Designing a Minibinder for an ABC Transporter ATP-Binding Protein

A binder at this site faces a mixed surface, where leucine, methionine and phenylalanine side chains, many of them on loops, lie among charged groups and backbone amides. Covering nonpolar surface is generally favorable, but stripping water from a polar group is costly unless a new partner replaces it. The target is the ATP-binding protein of an ABC transporter from Peptoniphilaceae, and the starting design is a helical minibinder of 87 residues.

Target sequence: MQMKLEVENLTKYFDDKLIFKNVTFSVKDSERLAIIGKSGSGKTTLIKIIMGLTNSNSGKIIFDTPPEFSVVFQENLLFEERTVYENLIFCCEIDKTTALKLLSELELEDYINTKVKALSGGMKRRIAILRAIVKRGNIFIFDEAIREVDGYTANLIISFLNKRLKNAPLIYITHDESEIEKLNFDKIIKL

Starting binder sequence: MSEELFELLRELGRRSGQLDPGAFLVAIMYALEDAAEEVRRRRGEKEITEEVMEEAKEEVARRLAKRFGLSEEDVRAFIRIYEEYRR

Structure prediction before any mutation:
Amino acid sequence: MQMKLEVENLTKYFDDKLIFKNVTFSVKDSERLAIIGKSGSGKTTLIKIIMGLTNSNSGKIIFDTPPEFSVVFQENLLFEERTVYENLIFCCEIDKTTALKLLSELELEDYINTKVKALSGGMKRRIAILRAIVKRGNIFIFDEAIREVDGYTANLIISFLNKRLKNAPLIYITHDESEIEKLNFDKIIKL
Amino acid sequence: MSEELFELLRELGRRSGQLDPGAFLVAIMYALEDAAEEVRRRRGEKEITEEVMEEAKEEVARRLAKRFGLSEEDVRAFIRIYEEYRR
Repeated sequence: MQMKLEVENLTKYFDDKLIFKNVTFSVKDSERLAIIGKSGSGKTTLIKIIMGLTNSNSGKIIFDTPPEFSVVFQENLLFEERTVYENLIFCCEIDKTTALKLLSELELEDYINTKVKALSGGMKRRIAILRAIVKRGNIFIFDEAIREVDGYTANLIISFLNKRLKNAPLIYITHDESEIEKLNFDKIIKL
Repeated sequence: MSEELFELLRELGRRSGQLDPGAFLVAIMYALEDAAEEVRRRRGEKEITEEVMEEAKEEVARRLAKRFGLSEEDVRAFIRIYEEYRR
């Protein structure tokens, strides 16, 4: 899968308050882009605009191939009354053998038939990340993907991403610069 | 959520192909929040009334249908599922 995203001179206001101005970058192929900024710097707003969920005031967003997003939002909207496995097959037809293999890489194989409501927050985060990987989009967008997870869980997630993120660009949004060193980003933008 | 809603979500997600159904429900949440506030301001309302929300849903239906290659009816179905899930 080949993908190039170009963002040119993107500017957003809410009312008369400037959120960001003239944001310009590109990401392609298997490049990893980090977007760093404080809470309220417009990181989530930028994602919304890239995905077409809201409008910018000016600028351009250009995909050279129709996008298929594999996304992890800050919110884990998982179907809590459904099992882990049921949450994974929403986006694709994977068998339980394949699902168990992927879950074992996240140390969750014993929970494949467990309702999501019974999981800890860190477990839910890993399931949301797995769902995005199983989707196999041509562009990945992770918004604070390891926020509020302990160091062991963060390293487990990072190892999983390094193994499973292939052949598509990644946009990774974080306020925590220590995460930047672990994922080998090609580009870094501060908002 | 019922088995019927679960299967509807899977079918709707397959039609788009751009987002998984769970991510699409988050996208619905974001789009409704933004559209409702925009509609509220345009109408000069102090709060999100039922009329404001209904107008916002129609704007979201048009915008996301065009953006994700779905019918407006399909996006309205996602909105109804989101509202039911939230309750």

Every structure and every verdict on binding here is computed, not measured. Each round makes replacements in the parent, the best binder so far.

1. L19→P/V26→I is expected to enhance affinity. In the loop after the binder's first helix, L19 lies against target M51 and F69, whereas proline meets V71. In helix 2, isoleucine keeps valine's contacts with target F73 and L77 and adds E75 and N76. Binder P21 and A23 also gain packing, although some backbone hydrogen bonds are lost. Proline may help by stiffening the loop, but neither replacement is tested alone. This variant becomes the parent.

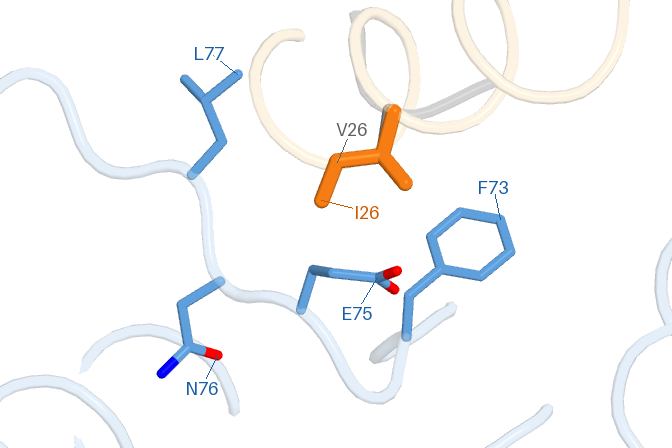
Binder V26→I beside target F73, E75, N76 and L77, with the old side chain gray, the new one orange and target residues blue. Here and below, any dashes link polar atoms that lie close in one sampled model; some don't hold up in repeat predictions, and the text doesn't count them.

2. R10→Y/A23→L is expected to reduce affinity sharply. In the parent, R10 of helix 1 rests on target F90, and A23 of helix 2 on target F73. The variant cannot be placed reliably on the target, so its contacts are unknown. Leucine may be too large for the space alanine occupies.

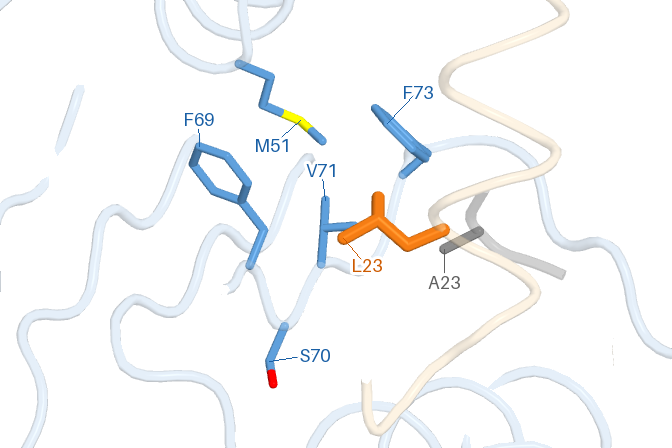
Binder A23→L, overlaid on the parent's pose, near target M51, F69, V71 and F73.

3. A large loss of affinity is expected from R63→N/F68→I. Both positions lie in binder helix 3, where R63 hydrogen-bonds to the backbone of target L53 and F68 covers target L53 and F69. No dependable binding arrangement emerges, perhaps because asparagine lacks arginine's reach and isoleucine lacks the ring's broad face.

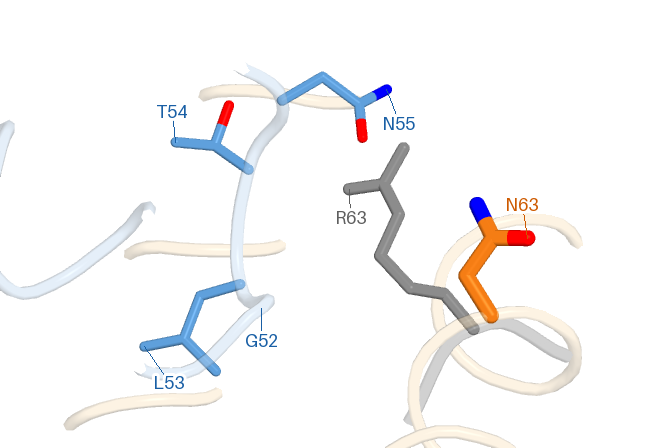
Binder R63→N, overlaid on the parent's pose, beside target G52, L53, T54 and N55.

4. With D20→R/E38→D, affinity is expected to fall steeply. The binder's loop residue D20 forms a salt bridge with target R131, while E38 in helix 2 only grazes target K12 and T54. The variant's position is uncertain, but the charge reversal is the likelier cause, since it would set one arginine against another.

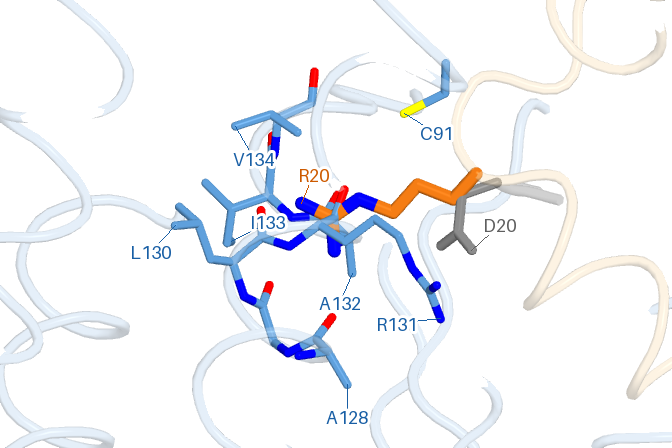
Binder D20→R, overlaid on the parent's pose, near target C91, R131 and their neighbors.

5. Q18→S/L64→S is expected to reduce affinity greatly. The parent's Q18 bonds to target K135 through its backbone, which serine could also do. Serine cannot, however, reproduce the nonpolar contact of L64 in helix 3 with target L53. That loss is a plausible cause, though there is no trustworthy model of the complex to check.

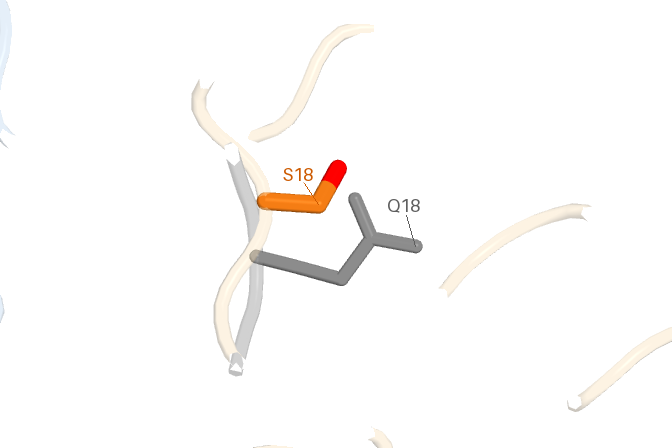
Binder Q18→S, with no target residue near enough to be drawn.

6. R10→Q/L25→I is expected to leave affinity about the same. Glutamine lies on target F90 as arginine does, and isoleucine in helix 2 takes over leucine's contacts with target L77 and F79. The preserved packing probably explains the tolerance, even though binder R67 loses touch with target F63. The parent is retained.

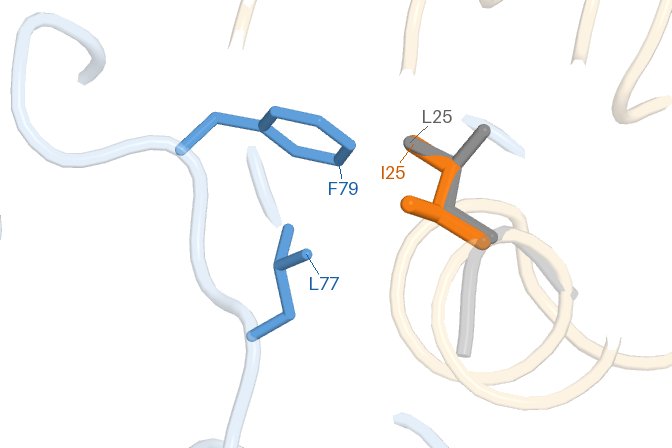
Binder L25→I against target L77 and F79.

7. A27→K/Y30→W brings a large reduction in expected affinity. In the parent's helix 2, A27 sits against target L53 and F73, while Y30 touches target T44, K48 and F73 and hydrogen-bonds to E75. Lysine would bring bulk and charge into a nonpolar spot, and tryptophan lacks tyrosine's hydroxyl. Either could explain why no convincing complex is found.

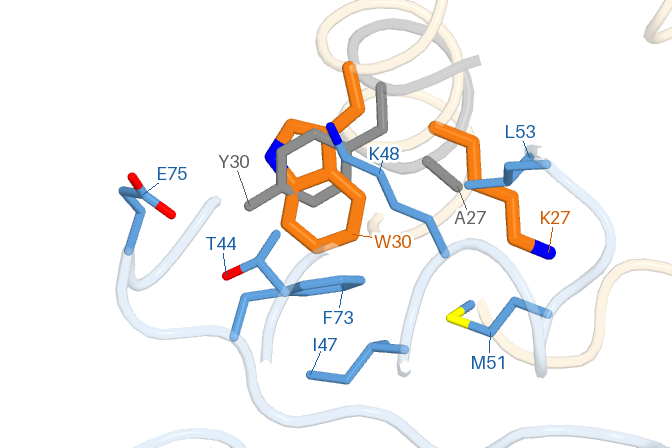
Binder A27→K/Y30→W among target T44, K48, L53, F73 and E75.

8. P21→Y/A23→F is expected to reduce affinity. At the start of binder helix 2, tyrosine keeps proline's contacts with target F79 and F90, reaches C91 and R131, and hydrogen-bonds to N87 and the L77 backbone. Phenylalanine meets target M51, F69 and V71 instead of F73. However, the binder shifts: its Q18 loses the bond to target K135, and its P19 and D20 lose packing against target V71 and R131, respectively. The rings appear to gain their contacts at the loop's expense.

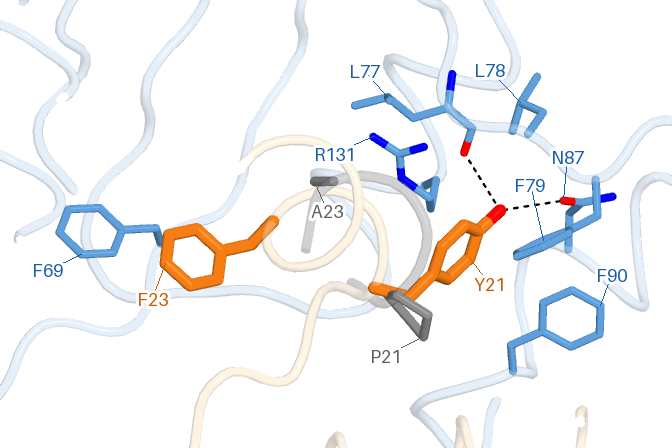
Binder P21→Y/A23→F near target F69, L77, F79, N87, F90 and R131.

9. For A31→R/R63→F, expected affinity is much lower. Binder position 31, in helix 2, touches target L53 before and after, while F63 of the binder offers packing on L53 in place of arginine's hydrogen bond. The binder shifts and gives up the same loop contacts as in round 8, though it gains others. Crowding around target L53, the missing bond, or both may be responsible.

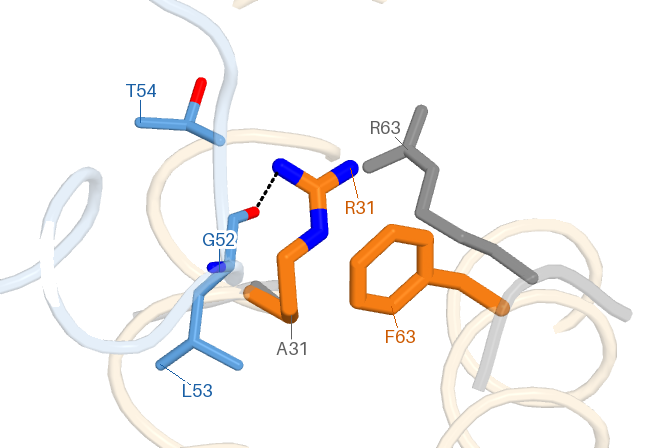
Binder A31→R/R63→F beside target G52, L53 and T54, with the parent overlaid on the new pose.

10. R14→G/R63→Q is expected to reduce affinity severely. In the parent's helix 1, R14 lies against target C91 and forms a salt bridge with E93. Glycine removes that side chain and tends to loosen helices, while glutamine may fall short of the target L53 backbone. The variant has no well-defined placement, and the two effects cannot be separated.

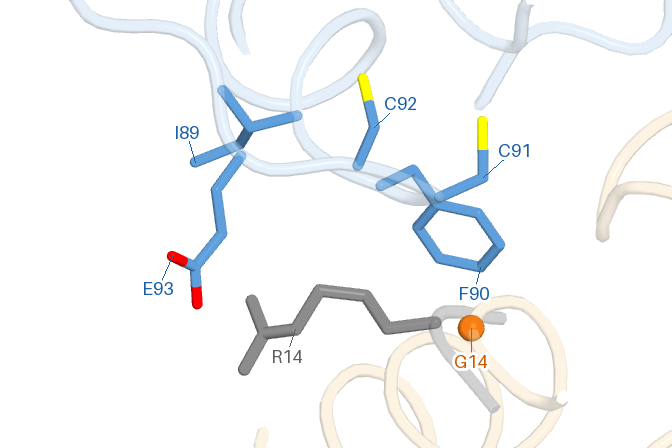
Binder R14→G beside the target loop from I89 to E93.

11. A steep drop in affinity is expected for L25→Y/Y85→W. Both L25 and Y85, the latter in binder helix 4, touch target L77, and L25 also meets target F79. Enlarging both may overfill this patch, although no reliable complex is available to show it.

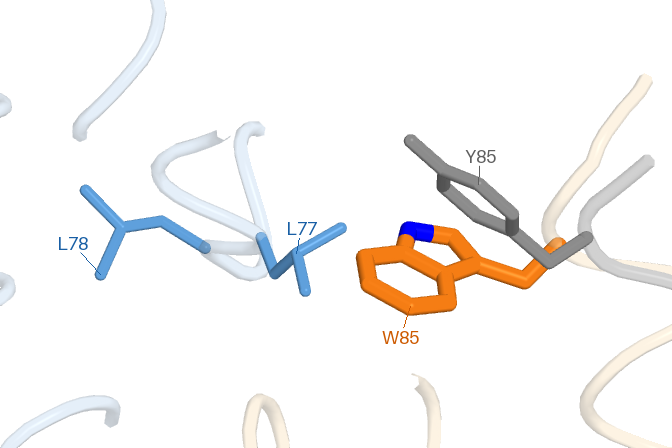
Binder Y85→W near target L77 and L78.

12. S16→D/P19→I is expected to reduce affinity substantially. Binder loop position 16 makes no steady target contact in either form. Isoleucine meets target F69 rather than V71, and binder P21, I26 and A27 lose contact with target F79, N76 and F73, respectively. This fits the idea that proline helps seat helix 2, but the new negative charge may also matter.

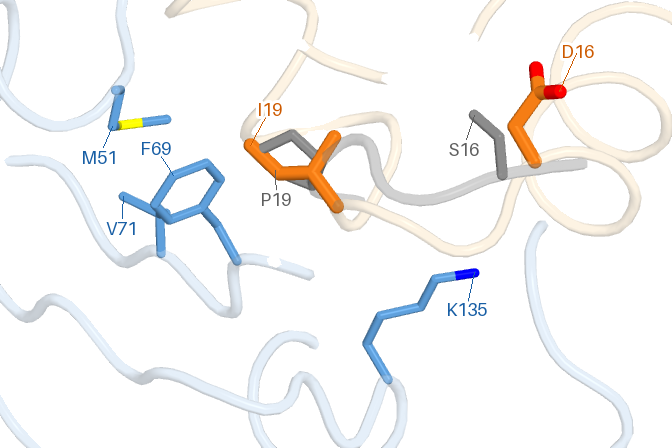
Binder S16→D/P19→I near target M51, F69, V71 and K135.

13. With R63→S/R67→D, a large reduction in affinity is expected. The parent's two arginines in helix 3 donate hydrogen bonds to the target backbone, R63 at L53 and R67 at I50 and M51. Serine is much shorter, and ionized aspartate cannot donate such bonds, which may be why the variant finds no clear position.

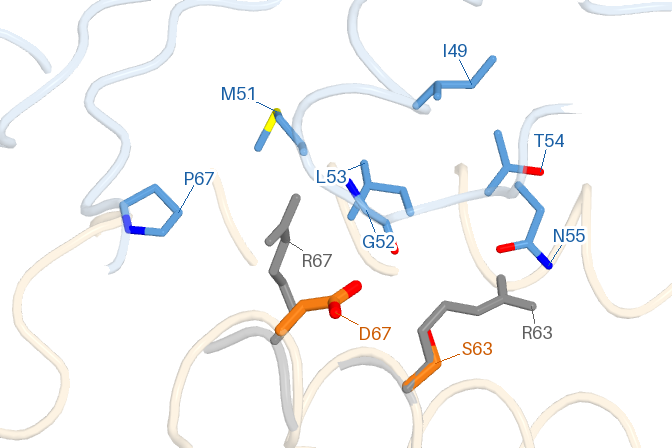
Binder R63→S/R67→D, overlaid on the parent's pose, near target M51, G52, L53 and T54.

14. G17→R/R41→F is expected to enhance affinity. Glycine in the binder loop only brushes the target, whereas arginine lies along target P66 and E68, where its positive charge may suit the glutamate. In helix 2, phenylalanine trades a salt bridge with target D15 for simple packing, and binder I26 loses its contacts with target E75 and N76. The added loop contact may outweigh these losses, but the credit belongs to the pair, which is carried into the new parent.

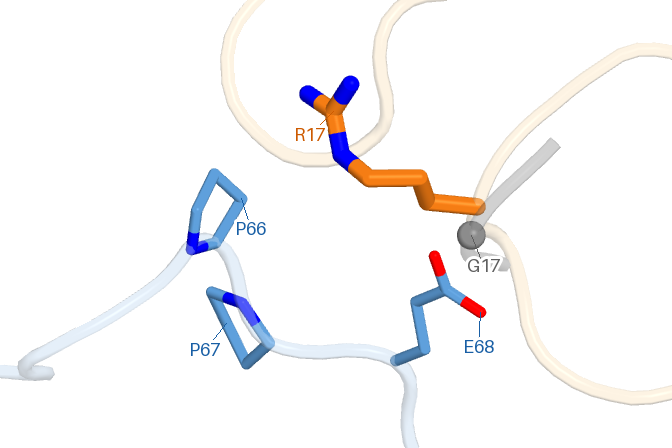
Binder G17→R beside target P66, P67 and E68.

15. Enhanced affinity is expected from I26→V/Y85→F. The restored valine still touches target F73 and L77, suggesting that isoleucine's extra carbon is dispensable. Without its hydroxyl, the ring at binder position 85 meets target F79 instead of L77, a plausible aromatic pairing. Binder E38 gains contact with target F14, while binder Y30 loses its bond to target E75 and binder A23 its contact with target F73. The individual contributions are unresolved, and both replacements are kept.

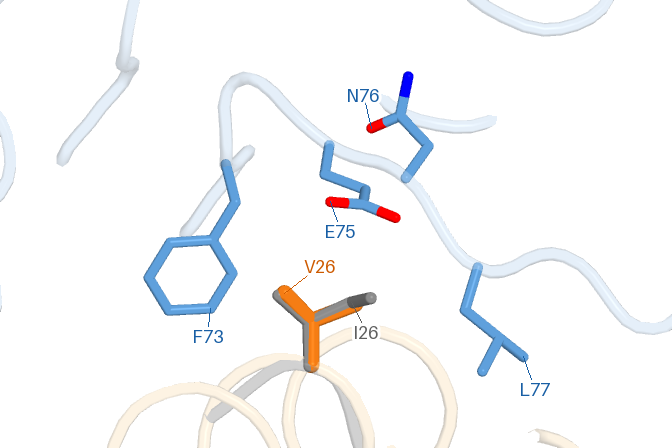
Binder I26→V beside target F73, E75, N76 and L77.

The best design comes from round 15. It differs from the start by G17→R/L19→P/R41→F/Y85→F and is predicted to bind far more strongly, with a confidently modelled interface.

Final binder sequence: MSEELFELLRELGRRSRQPDPGAFLVAIMYALEDAAEEVRFRRGEKEITEEVMEEAKEEVARRLAKRFGLSEEDVRAFIRIYEEFRR

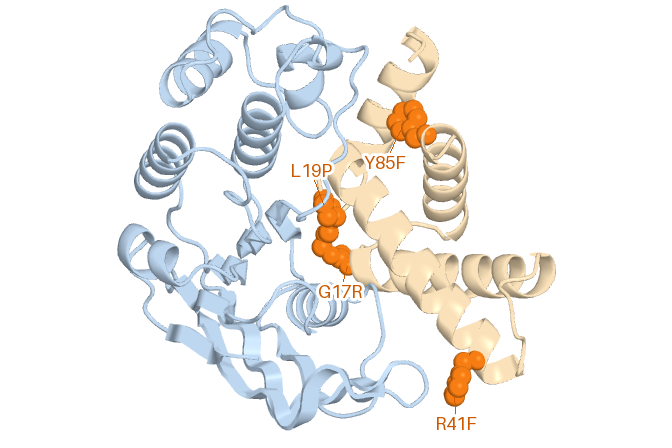
The final complex, with the target pale blue, the binder pale orange and side chains that differ from the start as orange spheres.

For this target, the predictions favor a closely fitted nonpolar center. Binder F6, L9, P21, L25, V26 and F85 cover the patch formed by target F73, L77, F79 and F90, and binder Y30 spans target K48 and F73. Binder A27, A31, L64 and F68 surround target L53. In the binder loop, the favored combination has arginine at 17 and proline at 19. Around this center, the models favor complementary charges, pairing binder R14, D20 and D34 with target E93, R131 and K48, respectively, and long hydrogen-bond donors at binder positions 63 and 67 that reach the target backbone.

The predictions disfavor variants that enlarge binder residues 21, 23, 27 or 31, put bigger rings at both 25 and 85, reverse the charge at 20, or trim the side chains around target L53. Every variant lacking binder R63 is predicted to bind much more weakly. Because all replacements come in pairs, these preferences at single positions remain inferences.